# Mutations in a helical minibinder against shikimate kinase

The target was shikimate kinase from Alphaproteobacteria: MLMLNSEVIKPYYEKITLIGMMGTGKSKFGRQIANILKFNFYDVDNIIEKEFNMTIKELFQEHGEFYFRRIEKKTINNLILKINKNKEKVIISLGGGGFDNEETRELLLKNTNVIWLNTPLDVLVQRVGDGSKRPMIKGKTRESIMQLLKIRTKYYSLCHNQINTDKLNQNQITEKLIDIISNQSNILIK

The starting design was a 66-residue minibinder: SEREAILQILRRLLKRVNEEEAEFSRFVQNNPPLTSSAESRRQIAREYARFRRKREFFQKLIKRLE

Folding the sequences together gives this model.
Amino acid sequence: MLMLNSEVIKPYYEKITLIGMMGTGKSKFGRQIANILKFNFYDVDNIIEKEFNMTIKELFQEHGEFYFRRIEKKTINNLILKINKNKEKVIISLGGGGFDNEETRELLLKNTNVIWLNTPLDVLVQRVGDGSKRPMIKGKTRESIMQLLKIRTKYYSLCHNQINTDKLNQNQITEKLIDIISNQSNILIK
Amino acid sequence: SEREAILQILRRLLKRVNEEEAEFSRFVQNNPPLTSSAESRRQIAREYARFRRKREFFQKLIKRLE
């Protein structure tokens, strides 16, 4: 049986990046899926917080957003280099604004299966609450989330796979994530 | 439990692979001209390999959790 070049399975299903707004459950689902698959789990925000011994909000307050975005970009770049060097199988949870940067986005799209958890505004507002722990939420939570969503959606939409979480429970979202991961070889065949 | 919920998800996904393969097999059987060209036979073989890989993926995960 002759095999087409596109039938060679790439290991993209072994490297997954979850993107989406705060309140989508990226880290919760990412940790769960990593446990099921026996993959390593990385939350980029947690890596940064541990490295600096500061919360993301504290980093914004003391150094500003521009400084944080440089750290974020560097952290992601170093993580991808390490993952590739060690040939790790991974789930990465990316902070809500981390996909905005073009270089970061191109790096993640080239090296991982990027899955967007697309959650409706009303659900995001409900889950974020007053936003006191989130540096990008200033005052009116709903309006802040709406403005961030408006900016970020065009970048999120460049993902490989999208899950619309509207009216889905946690088990249904988990099922969709596992299904997407199982189908990843078809994406690489293109 | 969370473990049992995941097992149910995996078993449902495995069952779906088997159902999709059966449907694909019926489609091939009901369209005899599809097996008359080498290109079509390669495409059919590629699809069966895809079903096999997905089945093995879910079977491995189920075995780990059982």

The site on the target ran from Gln32, Ile36, Leu37 and Lys38 to a helix near the C terminus, with Tyr13 nearby. That helix presented the acidic Glu175 and Asp179, the hydrophobic Ile178, and the polar Asn171, Thr174, Ser182 and Asn183. The binder met it with two helices. The first supplied Ile6, Ile9, Leu10 and Leu13 for packing and Arg12 and Arg16 for salt bridges, while the second supplied Lys54, Phe57, Phe58, Leu61 and Arg64.

All structures and binding effects described here were computed, and none was measured. Each variant was built on and compared with the template, meaning the best design up to that point. Mutations always refer to the binder.

## Leu13→Phe and Arg46→Tyr

Leu13→Phe with Arg46→Tyr was predicted to weaken binding greatly. Leu13, in the first helix, had rested against the target's Glu175, Ile178 and Asp179, whereas Arg46, in the second, had no stable partner. The variant could not be placed reliably on the target. An aromatic ring may have been too bulky for the space leucine filled, although the two mutations were not separated.

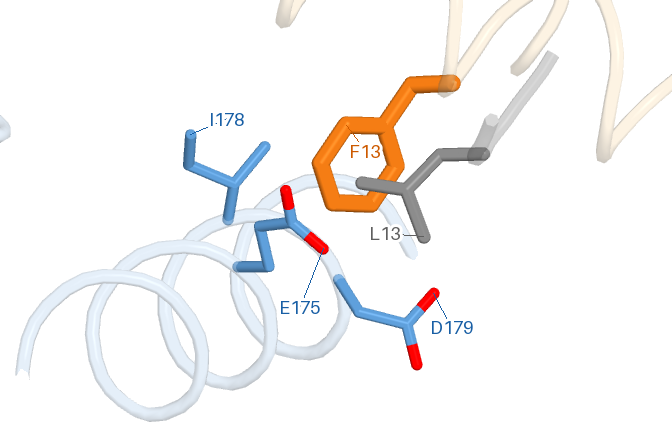
Leu13→Phe beside target Glu175, Ile178 and Asp179, with the old side chain gray, the new one orange and target residues blue. In every panel, a dashed line is a polar contact in that particular model; the discussion ignores those that don't recur across predictions.

## Arg16→Lys and Phe58→Arg

Judged against the template, Arg16→Lys with Phe58→Arg conferred much poorer predicted binding. Arg16 had formed a salt bridge with the target's Asp179, and Phe58 had lain against its Ser182. No dependable bound structure emerged. Lysine preserved the charge at 16, so the likelier cause was the exchange of a packing ring for a flexible, charged chain at 58.

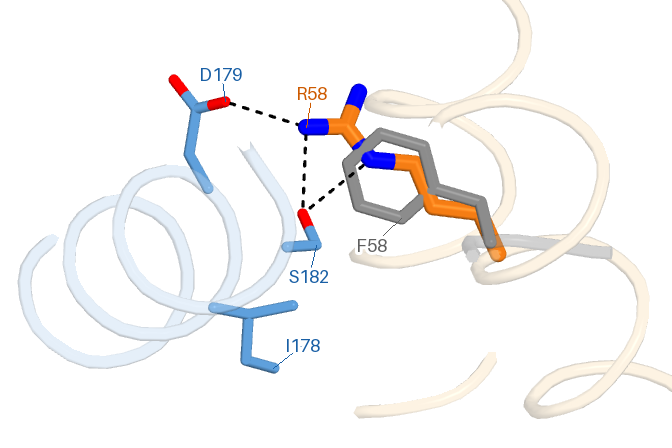
Phe58→Arg with target Ile178, Asp179 and Ser182.

## Glu2→Asp and Phe57→Tyr

This variant carried Glu2→Asp and Phe57→Tyr, and its computed affinity fell far below the template's. Glu2, at the start of the first helix, had hydrogen-bonded to the target's Gln32, and Phe57 had sat against its Leu37, Ile181 and Ser182. The variant's position on the target was uncertain. Aspartate may have been too short to reach, or the tyrosine hydroxyl may have fitted badly in a largely nonpolar patch.

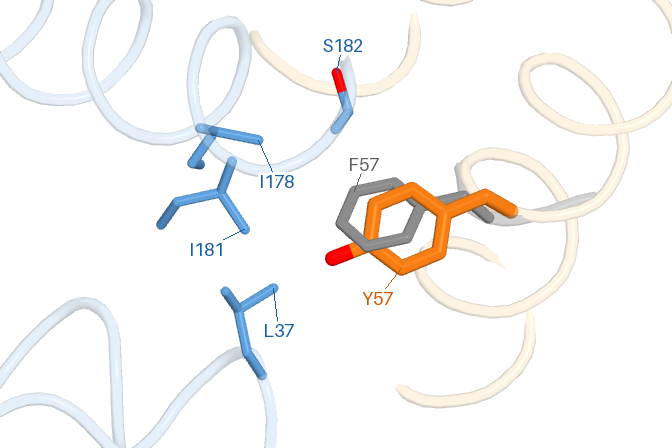
Phe57→Tyr with target Leu37, Ile178, Ile181 and Ser182.

## Arg12→Leu and Arg16→His

With Arg12→Leu and Arg16→His, the binder ended up binding much worse in the predictions. These arginines, a helical turn apart, had paired with the target's Glu175 and Asp179, respectively. Leucine has no charge, and histidine is short and mostly neutral. Leaving the acidic patch without these partners plausibly explained why no convincing complex was obtained.

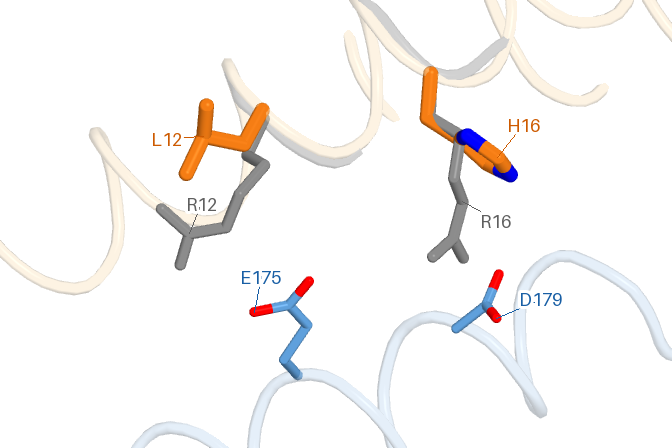
Arg12→Leu and Arg16→His near target Glu175 and Asp179, with the variant overlaid on the earlier design's pose.

## Arg46→Met and Arg50→Tyr

Arg46→Met with Arg50→Tyr had essentially no effect on predicted binding. Met46 grazed the target's Ser6, where arginine had made no lasting contact. Position 50 traded packing against the target's Asn186 for a hydrogen bond to Asn183. These peripheral contacts on the second helix apparently offered no net gain, and the template was kept.

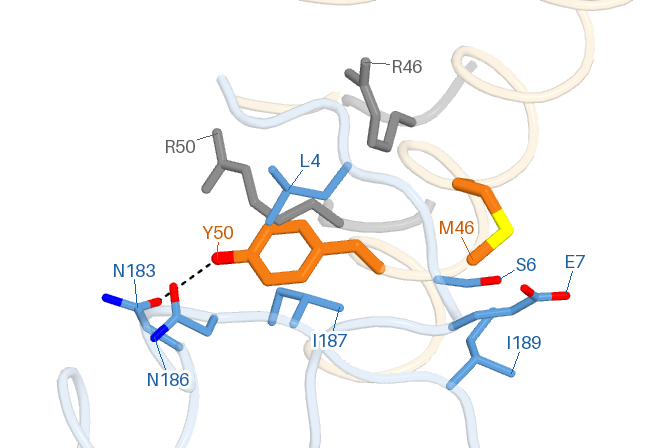
Arg46→Met and Arg50→Tyr near target residues including Ser6, Asn183 and Asn186.

## Phe27→Gln and Phe57→Ile

Relative to the template, Phe27→Gln with Phe57→Ile conferred improved predicted binding. Position 27, in the first helix, had no regular contact with the target in either form. Ile57 only brushed the target's Ser182, giving up the ring's packing against Leu37 and Ile181. The binder also shifted, so that Arg50 left the target's Asn186 and Arg64 lost its hydrogen bond to the Leu37 backbone.

These losses did not explain the gain. Possibly the smaller side chain let the helices settle more favorably: Arg16 now reached both target acids, Glu175 and Asp179, and Arg53 met the target's Tyr13. Both mutations were carried into the new template.

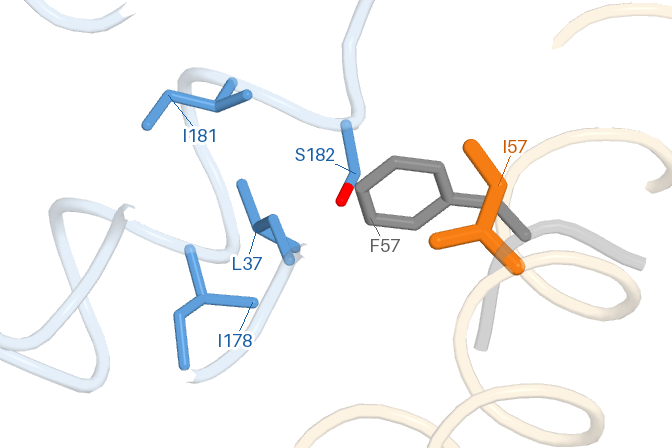
Phe57→Ile with target Leu37, Ile178, Ile181 and Ser182.

## Leu13→Val, Arg16→Phe and Arg53→Glu

The next variant combined Leu13→Val, Arg16→Phe and Arg53→Glu; its expected affinity dropped sharply relative to the template. It shortened the side chain lying on the target's Ile178, removed the charge that paired with Glu175 and Asp179, and reversed the charge of the residue that had packed against and hydrogen-bonded to the target's Tyr13. No binding mode could be assigned with confidence, and any of the three could have contributed.

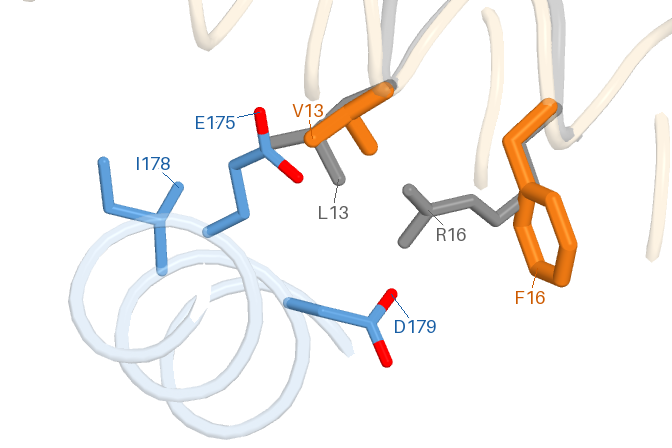
Leu13→Val and Arg16→Phe with target Glu175, Ile178 and Asp179.

## Ile57→Lys and Phe58→Gln

As for Ile57→Lys with Phe58→Gln, the binder was predicted to bind far worse. Both original residues had faced the target's Ser182, with Ile57 making only light contact. The variant found no well-defined placement. Making both neighbors polar probably deprived the second helix of a nonpolar surface to bury against the target.

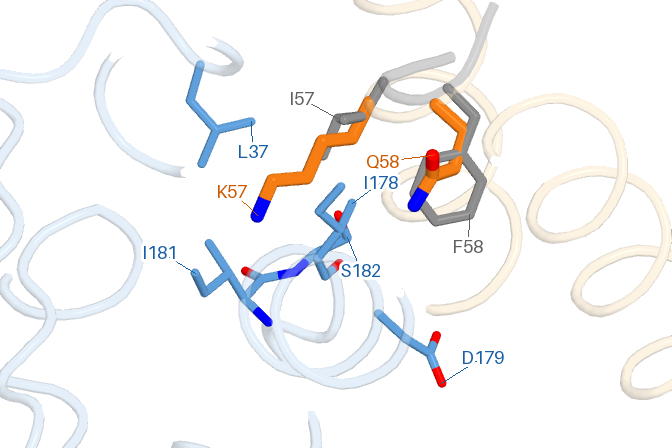
Ile57→Lys and Phe58→Gln near target Leu37, Ile178, Ile181 and Ser182, with the variant overlaid on the earlier design's pose.

## Lys54→Arg and Leu61→Ala

Lys54→Arg with Leu61→Ala improved predicted binding. Arg54 kept the lysine's salt bridge to the target's Asp179 and its packing against Ser182 and Asn183. Leu61 had only skimmed the target's Ile36 and Leu37, and Ala61 retained a faint contact with Ile36. Elsewhere, the binder's Leu10 gained packing against Ile36, and Ile57 against the target's Tyr13.

Arginine's broad guanidinium group may have suited the carboxylate better, or trimming position 61 may have allowed a closer fit. Neither was tested alone, and the variant became the template with both.

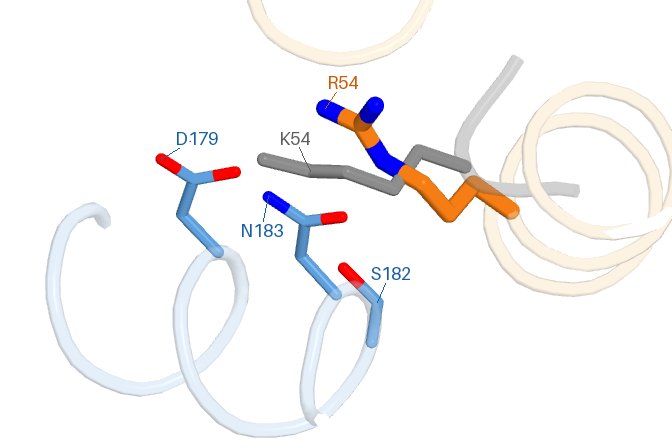
Lys54→Arg with target Asp179, Ser182 and Asn183.

## Glu2→Leu and Ala49→Phe

Compared with the template, Glu2→Leu with Ala49→Phe conferred no real change in computed binding. Leu2 could not form the hydrogen bond to the target's Gln32 and made only glancing contact with it. Position 49, in the second helix, did not engage the target with either side chain. The hydrogen bond therefore seemed dispensable, and the template stood.

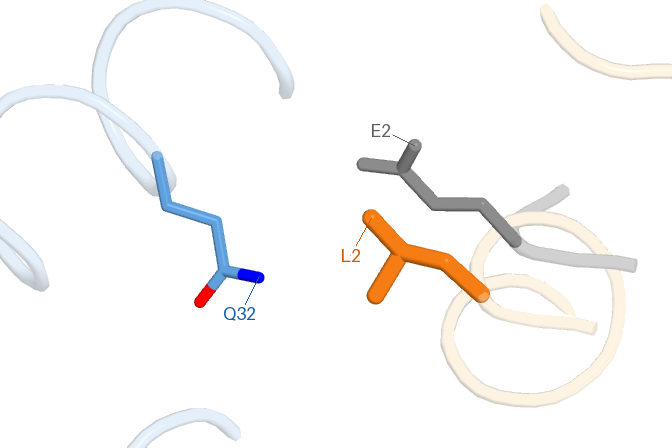
Glu2→Leu beside target Gln32.

## Leu13→Asn, Arg54→Met and Ile57→Ala

For the variant bearing Leu13→Asn, Arg54→Met and Ile57→Ala, predicted affinity decreased greatly from the template's. Asparagine put a polar amide where leucine had covered the target's Ile178, methionine could not form a salt bridge with Asp179, and alanine removed most of the side chain that had met Tyr13 and Ser182. The modelling gave no trustworthy complex, perhaps because both helices lost support at once.

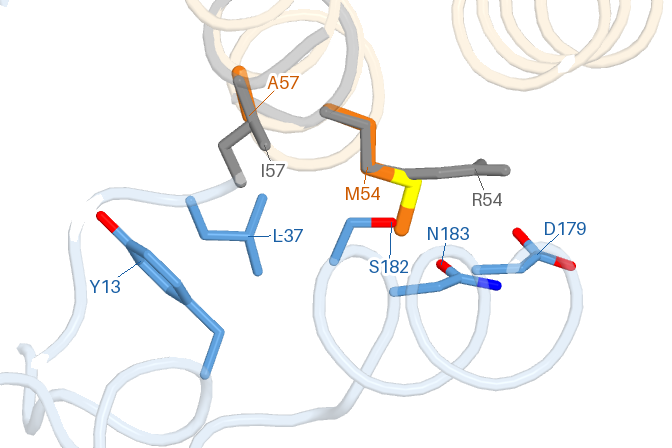
Arg54→Met and Ile57→Ala near target Tyr13, Asp179, Ser182 and Asn183, with the variant overlaid on the earlier design's pose.

## Arg16→Lys, Asn31→Leu and Lys60→Ala

With Arg16→Lys, Asn31→Leu and Lys60→Ala, the binder ended up binding better in the predictions. Lys16 kept the salt bridge to the target's Asp179 but not the one to Glu175. Position 31, in a loop, and position 60, in the second helix, made no persistent target contact before or after, so the contacts did not account for the improvement.

All three mutations passed into the new template. Lysine was evidently acceptable at 16, which supported suspecting Phe58→Arg in the earlier pairing, though the template had since changed.

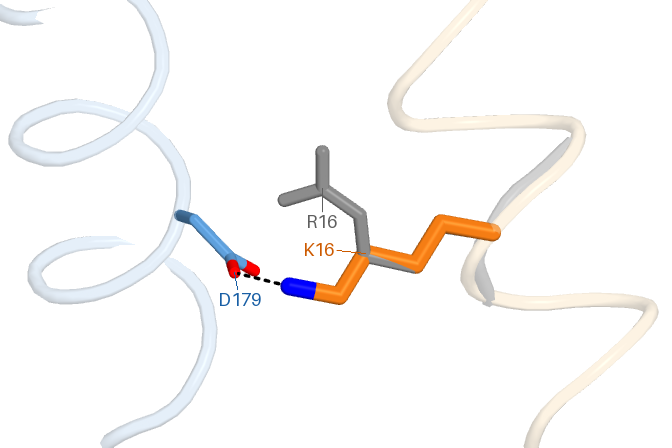
Arg16→Lys beside target Asp179, with the old binder overlaid on the new pose.

## Ile6→Leu, Arg12→Glu and Phe24→Leu

Together, Ile6→Leu, Arg12→Glu and Phe24→Leu weakened predicted binding. The binder adopted a different pose, in which Leu6 kept the contacts with the target's Gln32 and Ile36 and added Asn35. Glu12 hydrogen-bonded to the target's Asn171 in place of the salt bridge to Glu175, while position 24 remained without a steady partner. Placing an acid near Glu175 was the most plausible cause, though it was not isolated.

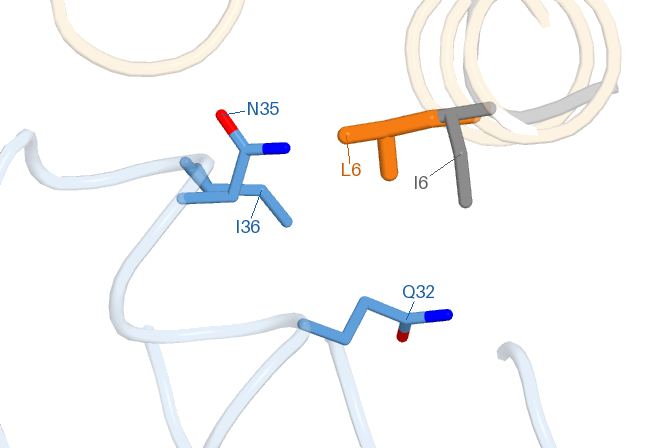
Ile6→Leu with target Gln32, Asn35 and Ile36, with the old binder overlaid on the new pose.

## Ile6→Ala and Arg54→Ala

Set against the template, Ile6→Ala with Arg54→Ala conferred diminished predicted binding. Ala6 still met the target's Ile36 but no longer Gln32, and the binder's Glu2 lost its hydrogen bond to Gln32. Ala54 retained contact with the target's Asn183 but lost Ser182 and the salt bridge to Asp179. A new hydrogen bond from the binder's Glu20 to Asn183 apparently did not make up the difference.

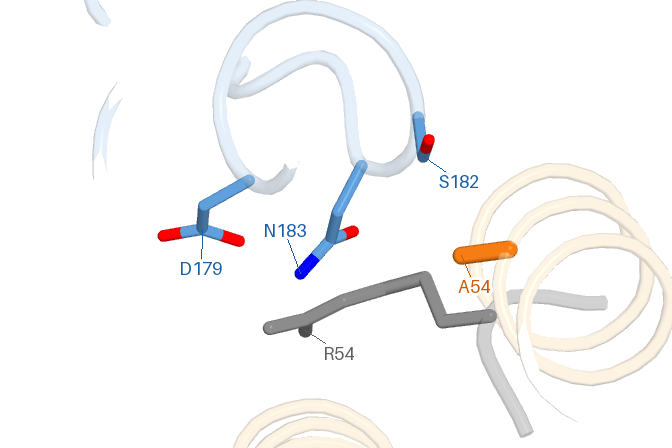
Arg54→Ala with target Asp179, Ser182 and Asn183.

## Leu13→Val and Arg53→Ala

This variant paired Leu13→Val with Arg53→Ala, and its modelled affinity fell well below the template's, a large loss. Val13 reached only the target's Ile178, losing Glu175 and Asp179, whereas Ala53 still lay against the target's Tyr13. The binder moved, and Arg54 lost both its salt bridge to Asp179 and its contact with Ser182.

Ile9 slid from the target's Asn171 onto Ile178, and the binder's Phe24 and Glu47 picked up the target's Leu2 and Gln184, without rescuing the result. The pattern suggested that leucine's reach at 13 helped hold both helices in register.

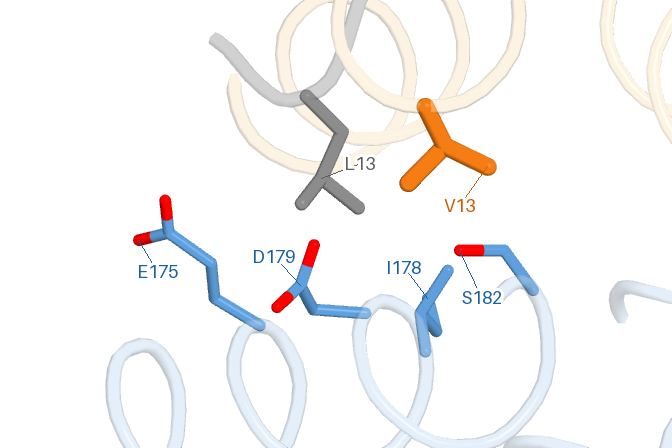
Leu13→Val with target Glu175, Ile178, Asp179 and Ser182.

## Ile6→Ala and Phe58→Tyr

As for Ile6→Ala with Phe58→Tyr, the binder was expected to bind about as well as before. Ala6 again kept only the target's Ile36, and Glu2 again lost its hydrogen bond to Gln32. Tyr58 preserved the ring's packing against the target's Ile178 and Ser182 and added a hydrogen bond to Ser182. The template was retained.

Since Ile6→Ala was tolerated here, Arg54→Ala probably caused the loss when those two were combined, although Tyr58 might have offset a cost at position 6.

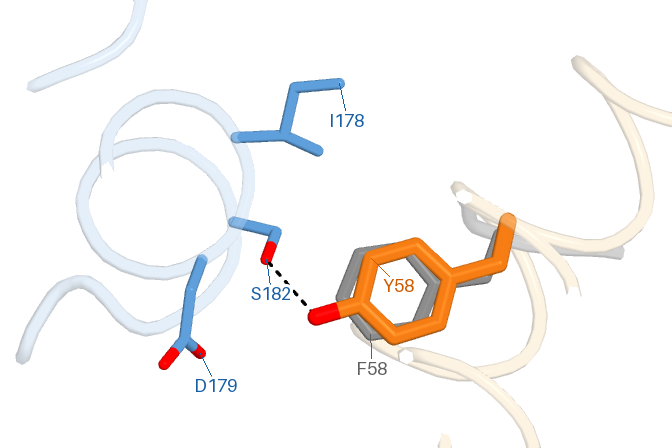
Phe58→Tyr with target Ile178, Asp179 and Ser182.

## The resulting design and what the target favored

The best design overall was the template established by Arg16→Lys, Asn31→Leu and Lys60→Ala: SEREAILQILRRLLKKVNEEEAEFSRQVQNLPPLTSSAESRRQIAREYARFRRRREIFQAAIKRLE

It also carried Phe27→Gln, Lys54→Arg, Phe57→Ile and Leu61→Ala. Its interface was modelled with confidence, and its predicted binding was far better than the starting design's.

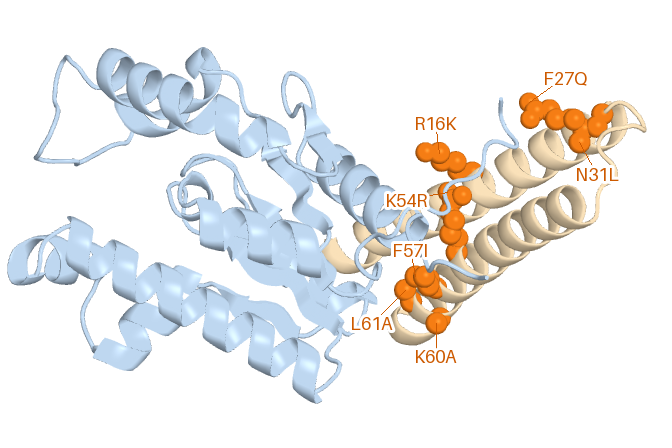
The whole final complex, with the target pale blue, the binder pale orange and side chains that differ from the start shown as orange spheres.

The predictions favored a nonpolar core around the target's Ile178, bordered by positive charge. On the binder, leucine suited position 13, and every variant with phenylalanine, valine or asparagine there fared far worse. Position 58 suited an aromatic ring against Ile178 and Ser182, either phenylalanine or tyrosine. Position 57 did best with isoleucine, while tyrosine, lysine and alanine appeared only in much poorer variants. Ile9 packed along the same target helix and Ile6 and Leu10 covered Ile36, with room for a small residue at 61.

The target's acids favored basic partners: Arg12 for Glu175, and Lys16 and Arg54 for Asp179, with either lysine or arginine able to form the bridge at 16 and 54. The hydrogen bond to Gln32 and the edge contacts at 46 and 50 seemed to matter little. Because mutations always came in groups, these preferences remained inferences, but the predictions argued against neutralizing or reversing the charges at 12, 16 and 54, resizing Leu13, or placing strongly polar side chains at 57 and 58.